# Substitutions in a minibinder against a TIGR01244 family phosphatase

Target, the *Thiopseudomonas alkaliphila* phosphatase: MDIKKISDSFSVVAQLQASDLEAVKAAGFKTLINNRPDAEDEGQPLNDDIAKKAAELDLVFYYLPVISGQVTDEAAAEFEKILAKVEAPVLAFCRSGNRCLCLWSLVNASQNKKPFAELQATAQQAGFDLTNLQARIEQRAGHA

Starting binder, 77 residues: SRYTEDEEELLDILENQFVNPVLTEELYERLERDLIRFFRERGKVRNPERRVREAIERFRRTGDQREFFRILRRFLQ

Here is the predicted structure of the unmutated complex.
Amino acid sequence: MDIKKISDSFSVVAQLQASDLEAVKAAGFKTLINNRPDAEDEGQPLNDDIAKKAAELDLVFYYLPVISGQVTDEAAAEFEKILAKVEAPVLAFCRSGNRCLCLWSLVNASQNKKPFAELQATAQQAGFDLTNLQARIEQRAGHA
Amino acid sequence: SRYTEDEEELLDILENQFVNPVLTEELYERLERDLIRFFRERGKVRNPERRVREAIERFRRTGDQREFFRILRRFLQ
Repeated sequence: MDIKKISDSFSVVAQLQASDLEAVKAAGFKTLINNRPDAEDEGQPLNDDIAKKAAELDLVFYYLPVISGQVTDEAAAEFEKILAKVEAPVLAFCRSGNRCLCLWSLVNASQNKKPFAELQATAQQAGFDLTNLQARIEQRAGHA
Repeated sequence: SRYTEDEEELLDILENQFVNPVLTEELYERLERDLIRFFRERGKVRNPERRVREAIERFRRTGDQREFFRILRRFLQ
């Protein structure tokens, strides 16, 4: 389990198993978000099994499935609503963490008006590349 | 994991490209460049430029991400 810190309040990780959640709790996370639709891959853990383990550990849990190729503005708005009402630190997962980071970056671009270069530097330190999202990030941050 | 390390890297490339609901010509060009580099580095498929371009052309017609991944996986075999 290789958790990638994005900010003091938000981290991403690749697909979790239910058995990983004890380590997630012990690391201090308060909220867990699953952005990976069930049945994306054979042998993938079911969302309901992870949700059950999260409840046993008193982790706040949200299921917001985002289909690959469907990181829409609507999905970002739903992600923003979840982030606004949950206790940090938040851990989000999908297959690799990439969709989670893309959602967070779109929300952050709108809320904090951060320039693309700052978000990209943060992403690159975590092993990700936001280049394909640059135009959407700049529109949200630059606005005019 | 049911995928090899190379197959996982391939999925990473595709997932990064498919983050947007609508792909621009610039994004397709970047995808082509990234895939050609990926397959050249592994050296398992002949004429990776032609093979990748044909796979992308088919994907543009079908929109079928699962088929696209399946076609590209064969280049690693």

The target site comprises loop residues Ala39–Glu42, Ser68–Thr72, Arg95, Ser96 and Gly127–Asp129, with helical residues Asn98, Arg99, Cys102, Thr131–Leu133 and Arg136. The binder meets it mainly through helix 1 and the flanking loops. All structures and binding effects described here are computed, not measured. Each trial modifies the incumbent, the best design so far, and is compared with it.

## Trial 1: p.Glu15Val and p.Arg30Val

This pair is predicted to bind far more weakly. In the incumbent, helix 1 residue Glu15 forms salt bridges with target Arg95 and Arg99, hydrogen-bonds to Ser96 and packs against Asn98. Binder Arg30, in helix 2, hydrogen-bonds to target Asn132. Valine's side chain can supply neither charge nor hydrogen bonds, and no reliable pose emerges.

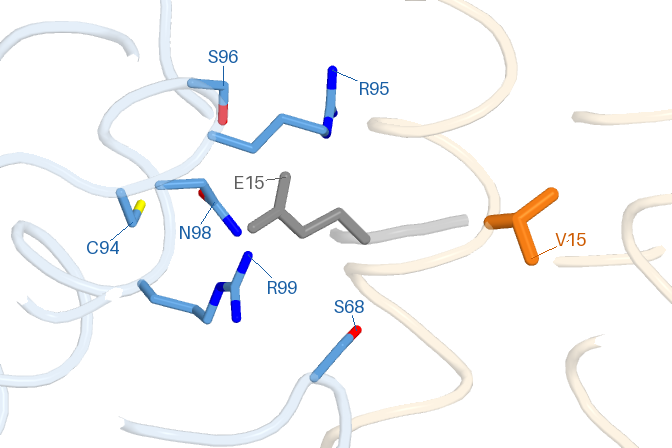
p.Glu15Val is overlaid on the incumbent's pose near target Arg95, Ser96 and Arg99, with the old side chain gray, the new one orange and target residues blue. Each close-up shows one of several predicted models, with close polar atoms joined by dashes; only those that persist from model to model count as bonds in the text.

## Trial 2: p.Leu11Asp and p.Val19Met

The variant scores far below the incumbent. Binder Leu11, in helix 1, lies against target Arg95 and hydrogen-bonds to it through the backbone, while binder loop residue Val19 nestles among target Val71, Cys102 and Leu133. The variant cannot be placed confidently. Aspartate sacrifices nonpolar surface, and methionine may be too long for its niche.

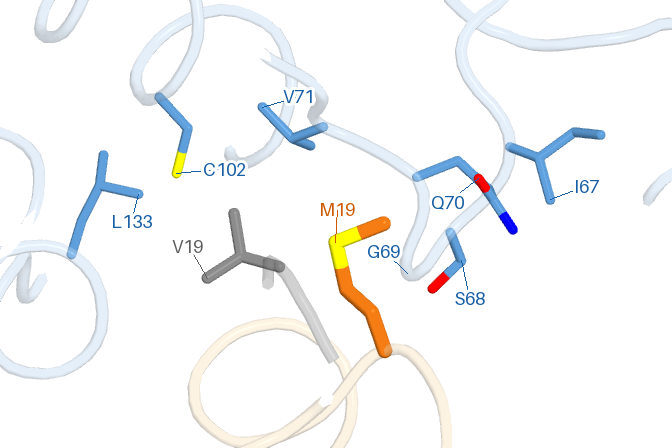
p.Val19Met is overlaid on the incumbent's pose beside target Val71, Cys102 and Leu133.

## Trial 3: p.Glu8Ile and p.Glu15Ser

These substitutions are expected to reduce affinity sharply. Both helix 1 glutamates pair with target Arg95, and removing their charges probably explains why the binding mode becomes uncertain.

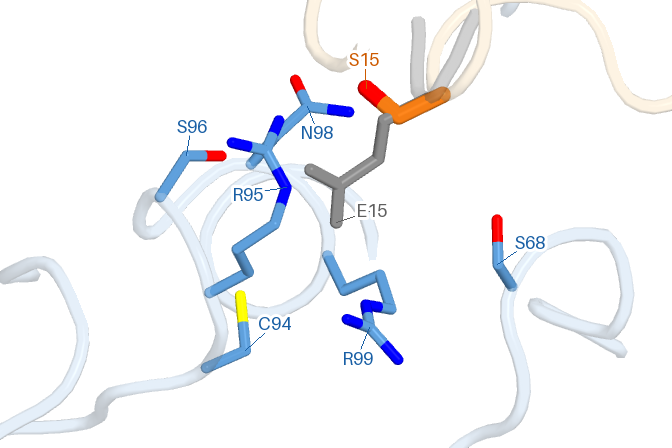
p.Glu15Ser is overlaid on the incumbent's pose near target Arg95, Ser96 and Arg99.

## Trial 4: p.Glu15Gln and p.Leu27Tyr

Together, these are predicted to diminish binding severely, and no dependable pose results. Glutamine keeps the shape of binder Glu15 without its charge. Tyrosine enlarges helix 2 residue Leu27, which rests against target Asn132. Lost charge, crowding or both could be responsible.

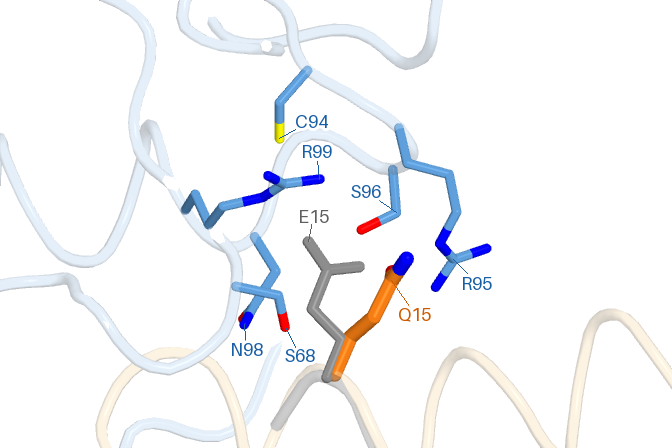
p.Glu15Gln is overlaid on the incumbent's pose near target Arg95, Asn98 and Arg99.

## Trial 5: p.Arg2Lys and p.Glu15His

This design scores well below the incumbent. Lysine retains the charge with which binder loop residue Arg2 pairs with target Asp41 and Glu42, whereas histidine cannot replace the carboxylate of binder Glu15. The latter is the likelier reason that docking becomes unreliable.

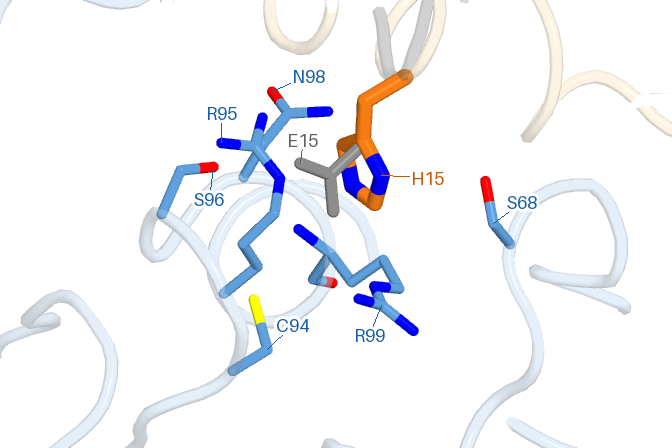
p.Glu15His is overlaid on the incumbent's pose near target Arg95, Ser96 and Arg99.

## Trial 6: p.Glu8Asp and p.Leu11Phe

Much weaker binding is predicted for this pair. Both binder positions contact target Arg95, and the altered complex has no trustworthy arrangement. Aspartate may be too short to sustain the salt bridge, and phenylalanine may fit poorly against the arginine.

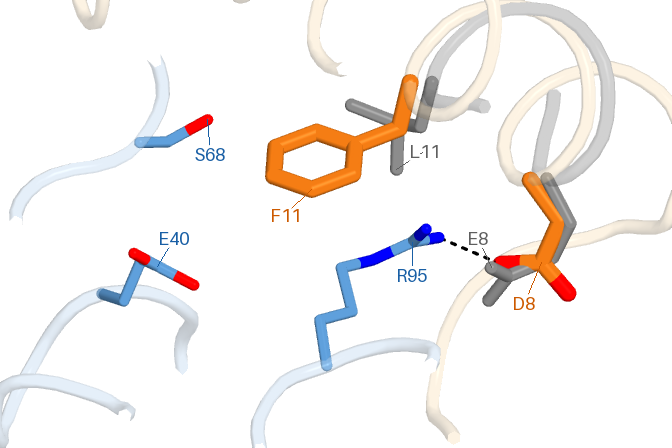
p.Glu8Asp and p.Leu11Phe are shown with target Glu40, Ser68 and Arg95.

## Trial 7: p.Pro48Ala and p.Ile56Val

The variant is predicted to bind more tightly and becomes the incumbent. Neither helix 3 position touches the target consistently, before or after. Elsewhere, the backbone of binder Glu15 gains a hydrogen bond to target Asn98, and binder Gln65 gains one to target Ser68. Any effect is presumably indirect, perhaps through the binder's own helix packing.

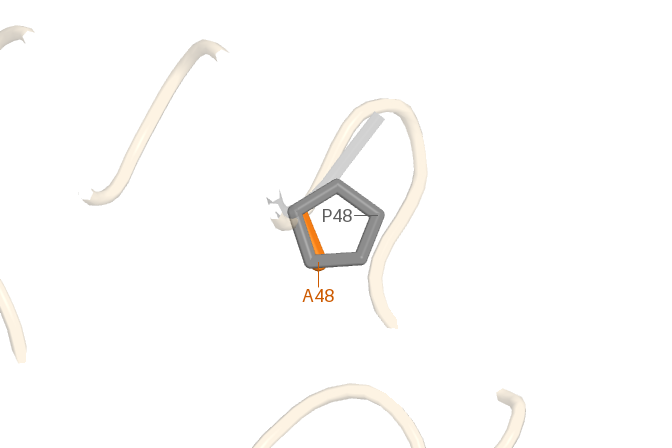
p.Pro48Ala is shown with no target residue close enough to draw.

## Trial 8: p.Leu11Ile and p.Gln65Met

These changes are expected to reduce affinity greatly. Binder Ile11 packs against target Arg95 but lacks leucine's backbone hydrogen bond to it. In helix 4, methionine gives up the hydrogen bonds from Gln65 to the side chain and backbone of target Ser68. Binder Glu15 also loses contact with target Asn98, and binder Val19 no longer packs against target Val71, suggesting a wider loosening.

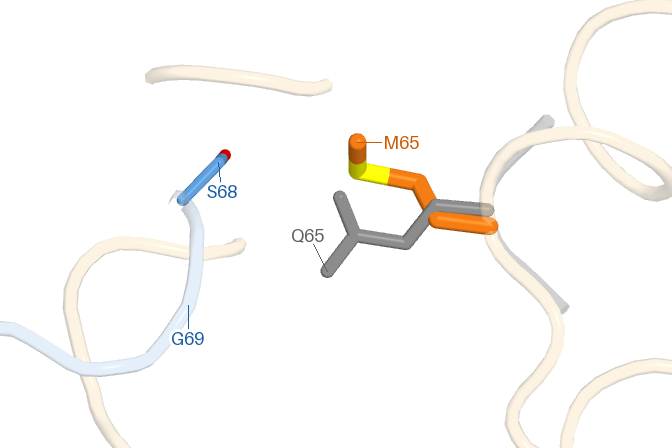
p.Gln65Met is shown beside target Ser68 and Gly69.

## Trial 9: p.Asp12Asn and p.Lys44Arg

This pair is predicted to boost binding and is carried forward. Binder position 12, in helix 1, exchanges a salt bridge with target Arg95 for a hydrogen bond, and binder Glu15 now packs against that arginine too. Binder loop position 44 has no lasting target contact in either form. The contacts do not reveal which substitution helps.

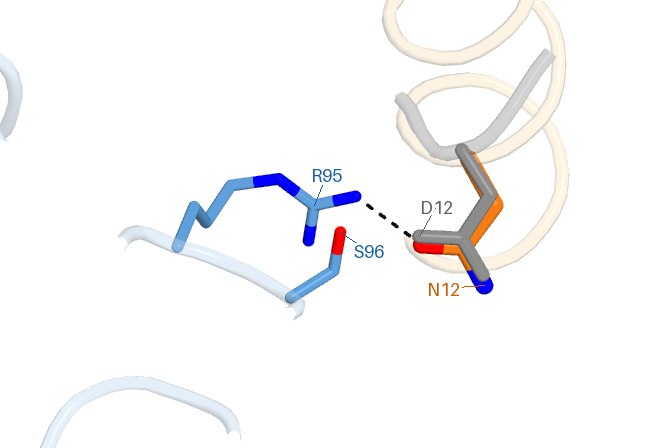
p.Asp12Asn is shown beside target Arg95 and Ser96.

## Trial 10: p.Glu8Asp and p.Asn12Tyr

The variant falls far below the incumbent in score, and its placement is uncertain. Binder Glu8 is again shortened, while a bulky ring replaces the small amide of binder Asn12. Either change could disturb the polar contacts around target Arg95.

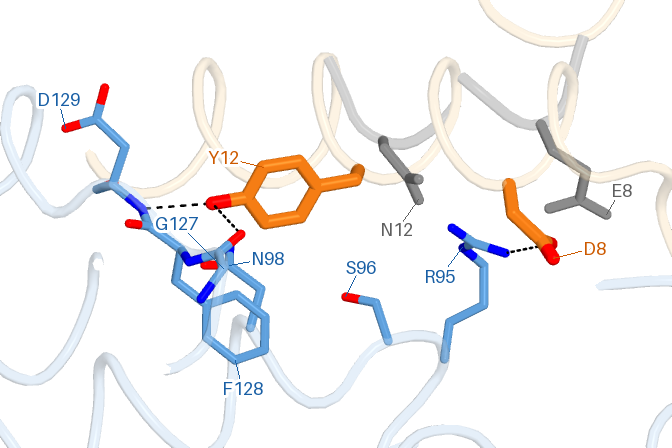
p.Asn12Tyr and p.Glu8Asp are shown with target Arg95, Ser96, Asn98 and Gly127–Asp129.

## Trial 11: p.Asn12Gln and p.Glu15Lys

This combination is predicted to bind much more weakly. Glutamine lengthens the binder's amide at target Arg95, and lysine puts a positive charge where Glu15 pairs with target Arg95 and Arg99. Repulsion plausibly contributes to the lack of a well-defined complex.

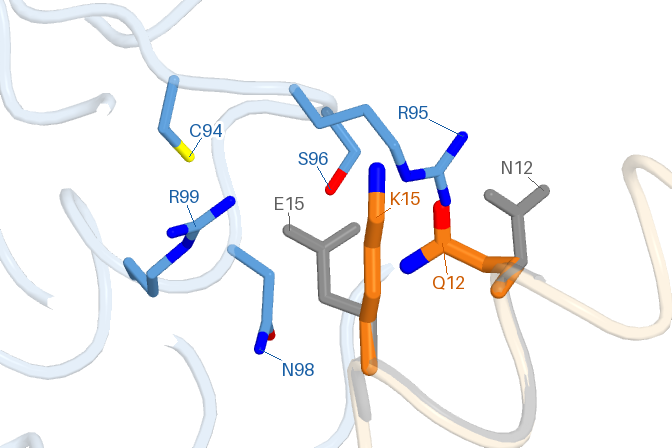
p.Glu15Lys and p.Asn12Gln are overlaid on the incumbent's pose near target Arg95 and Arg99.

## Trial 12: p.Glu15Ile and p.Asn16Arg

These substitutions are predicted to diminish binding markedly, again without a credible pose. Isoleucine removes the carboxylate at binder position 15. Helix 1 residue Asn16, whose backbone hydrogen-bonds to target Asn132, becomes a large cation near an already basic patch.

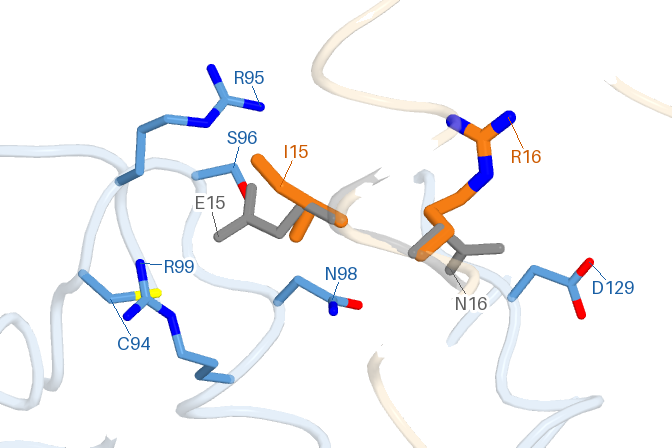
p.Glu15Ile and p.Asn16Arg are overlaid on the incumbent's pose near target Arg95, Arg99 and Asp129.

## Trial 13: p.Arg2Ile and p.Glu8Val

A large reduction in affinity is expected. The binder loses the salt bridges from Arg2 to target Asp41 and Glu42 and from Glu8 to target Arg95, and its pose shifts. Binder Ile2 now lies against target Gln15, Gln17 and Pro45, and binder Val8 against target Ala14. Binder Tyr3 leaves target Asp41, and binder Asn12 loses its bond to target Arg95. The new nonpolar contacts apparently fail to compensate.

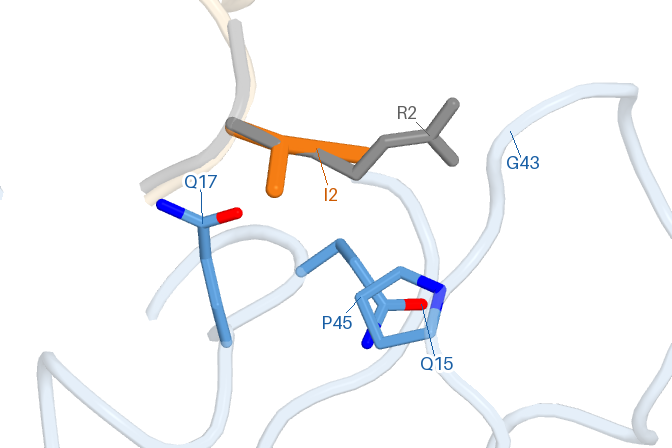
p.Arg2Ile is shown near target Gln15, Gln17 and Pro45, with the old binder overlaid on the new pose.

## Trial 14: p.Arg2Ile and p.Phe18Ile

This pair is expected to enhance affinity and becomes the incumbent. Binder Ile2 gives up the salt bridges and only grazes target Glu42, so those bridges appear dispensable, casting suspicion on p.Glu8Val in trial 13. Binder loop position 18 keeps its main-chain hydrogen bond with target Gly69. The backbone bond to target Asn132 passes from binder Asn16 to Gln17. Hydrogen bonds from binder Glu15 to target Ser96 and from binder Gln65 to the backbone of target Ser68 disappear. These contacts do not readily explain the gain.

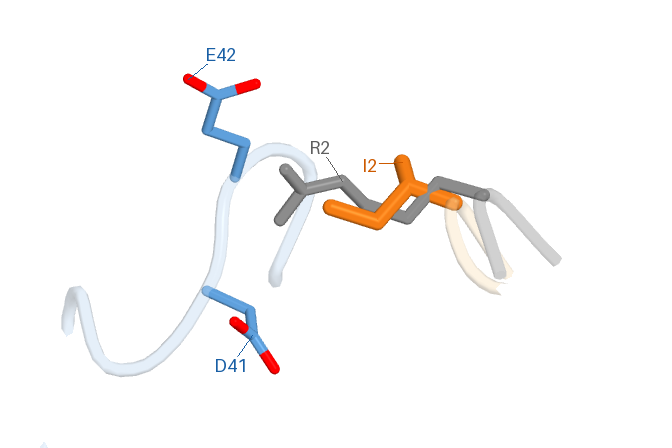
p.Arg2Ile is shown beside target Asp41 and Glu42.

## Trial 15: p.Asn12Asp and p.Ile18Phe

The double reversion scores far below the incumbent. Binder Asp12 restores a salt bridge with target Arg95, and Phe18 retains the main-chain bond with target Gly69. Binder Glu15 regains target Ser96 and escapes the like charge of target Glu40. The backbone bond to target Asn132 returns to binder Asn16, with Gln17 bonding through its side chain instead. Binder Val19, however, loses its packing against target Leu133, so the loop may sit less well with phenylalanine.

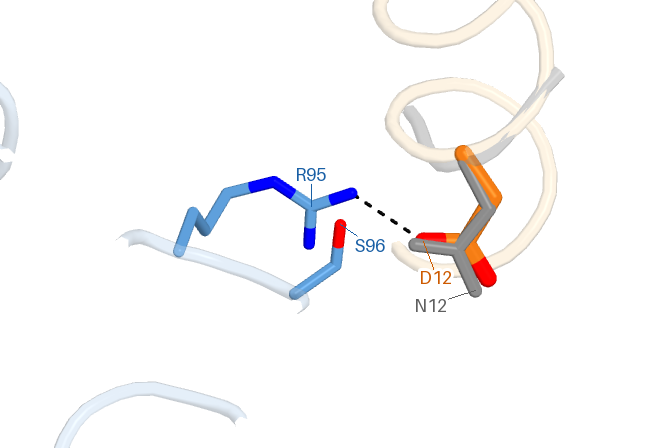
p.Asn12Asp is shown beside target Arg95 and Ser96.

## Trial 16: p.Ile2Arg and p.Asn12Asp

Predicted binding is essentially unchanged, and the incumbent stays. Binder Asp12 again pairs with target Arg95, but Arg2 finds no persistent partner. Binder Gln17, Val19 and Arg30 lose contacts with target Asn132, Leu133 and Thr131, respectively. Aspartate's apparent tolerance here points to Phe18 as the liability in trial 15, although the lost Leu133 packing, common to both variants, cannot alone explain that result.

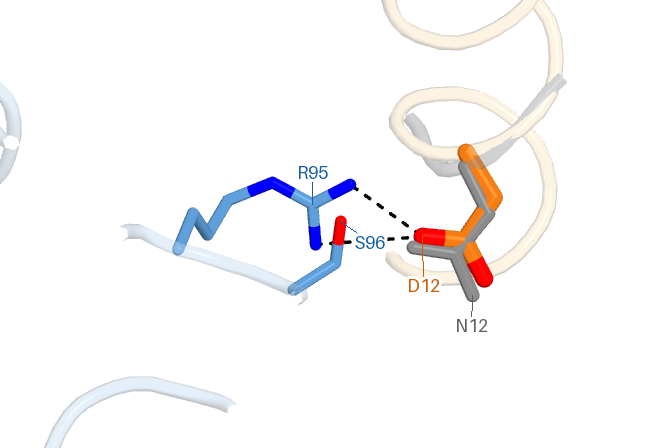
p.Asn12Asp is shown with target Arg95 and Ser96.

## Trial 17: p.Asn12Asp and p.Val56Ile

The variant scores about level with the incumbent, which is retained. Binder position 12 trades its hydrogen bond to target Arg95 for a salt bridge, and binder position 56 remains out of steady contact. Either small polar residue seems acceptable at position 12.

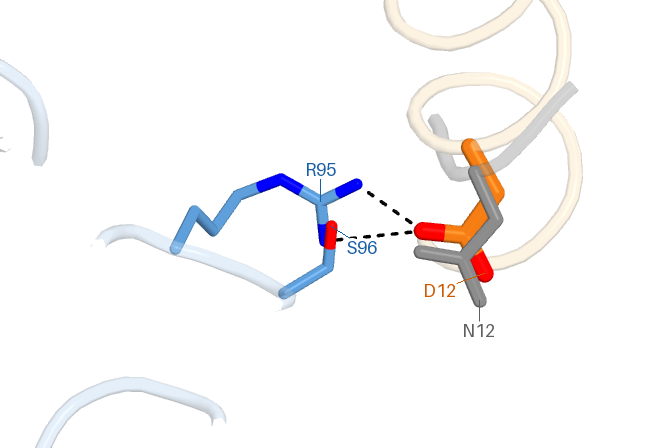
p.Asn12Asp is shown next to target Arg95 and Ser96.

## The final design

The best design comes from trial 14 and carries p.Arg2Ile, p.Asp12Asn, p.Phe18Ile, p.Lys44Arg, p.Pro48Ala and p.Ile56Val. It is predicted to bind far more tightly than the starting binder, with a confidently modelled interface.

Final sequence: SIYTEDEEELLNILENQIVNPVLTEELYERLERDLIRFFRERGRVRNAERRVREAVERFRRTGDQREFFRILRRFLQ

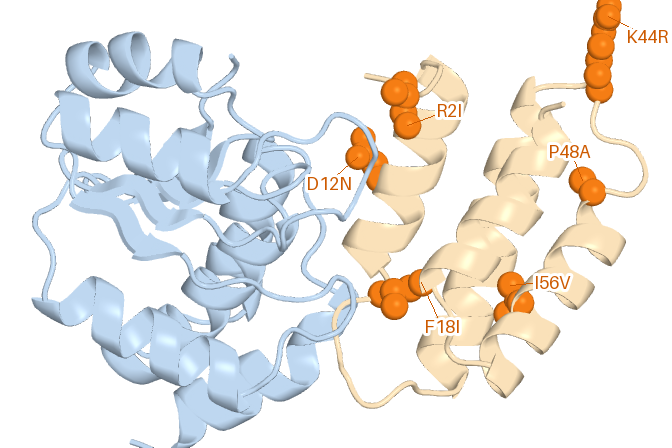
The final complex is shown with the target pale blue, the binder pale orange and side chains that differ from the start as orange spheres.

## What this target wants from a binder

The predictions favor a helix that surrounds target Arg95 with glutamates at binder positions 8 and 15, leucine at 11, and asparagine or aspartate at 12. Every variant replacing Glu8, Leu11 or Glu15 scores far lower, although each also carries another substitution.

In the following loop, they favor isoleucine over phenylalanine at binder position 18, whose backbone pairs with target Gly69. Compact, nonpolar binder Val19 bonds to the backbone of target Val71 and packs against Cys102, Asn132 and Leu133, while binder Pro21 covers target Gln70–Thr72.

Polar contacts complete the modelled interface. Binder Gln17, Asn20 and Arg30 engage target Asn132, with Asn20 also reaching Arg136. Binder Tyr3, Gln65 and Arg66 bond to target Asp41, Ser68 and the Glu40 backbone, respectively. A positive charge at binder position 2 appears unnecessary.

The predictions argue against neutralizing or reversing the charge at binder position 15, shortening or neutralizing Glu8, and placing bulky rings at positions 11, 12 or 18.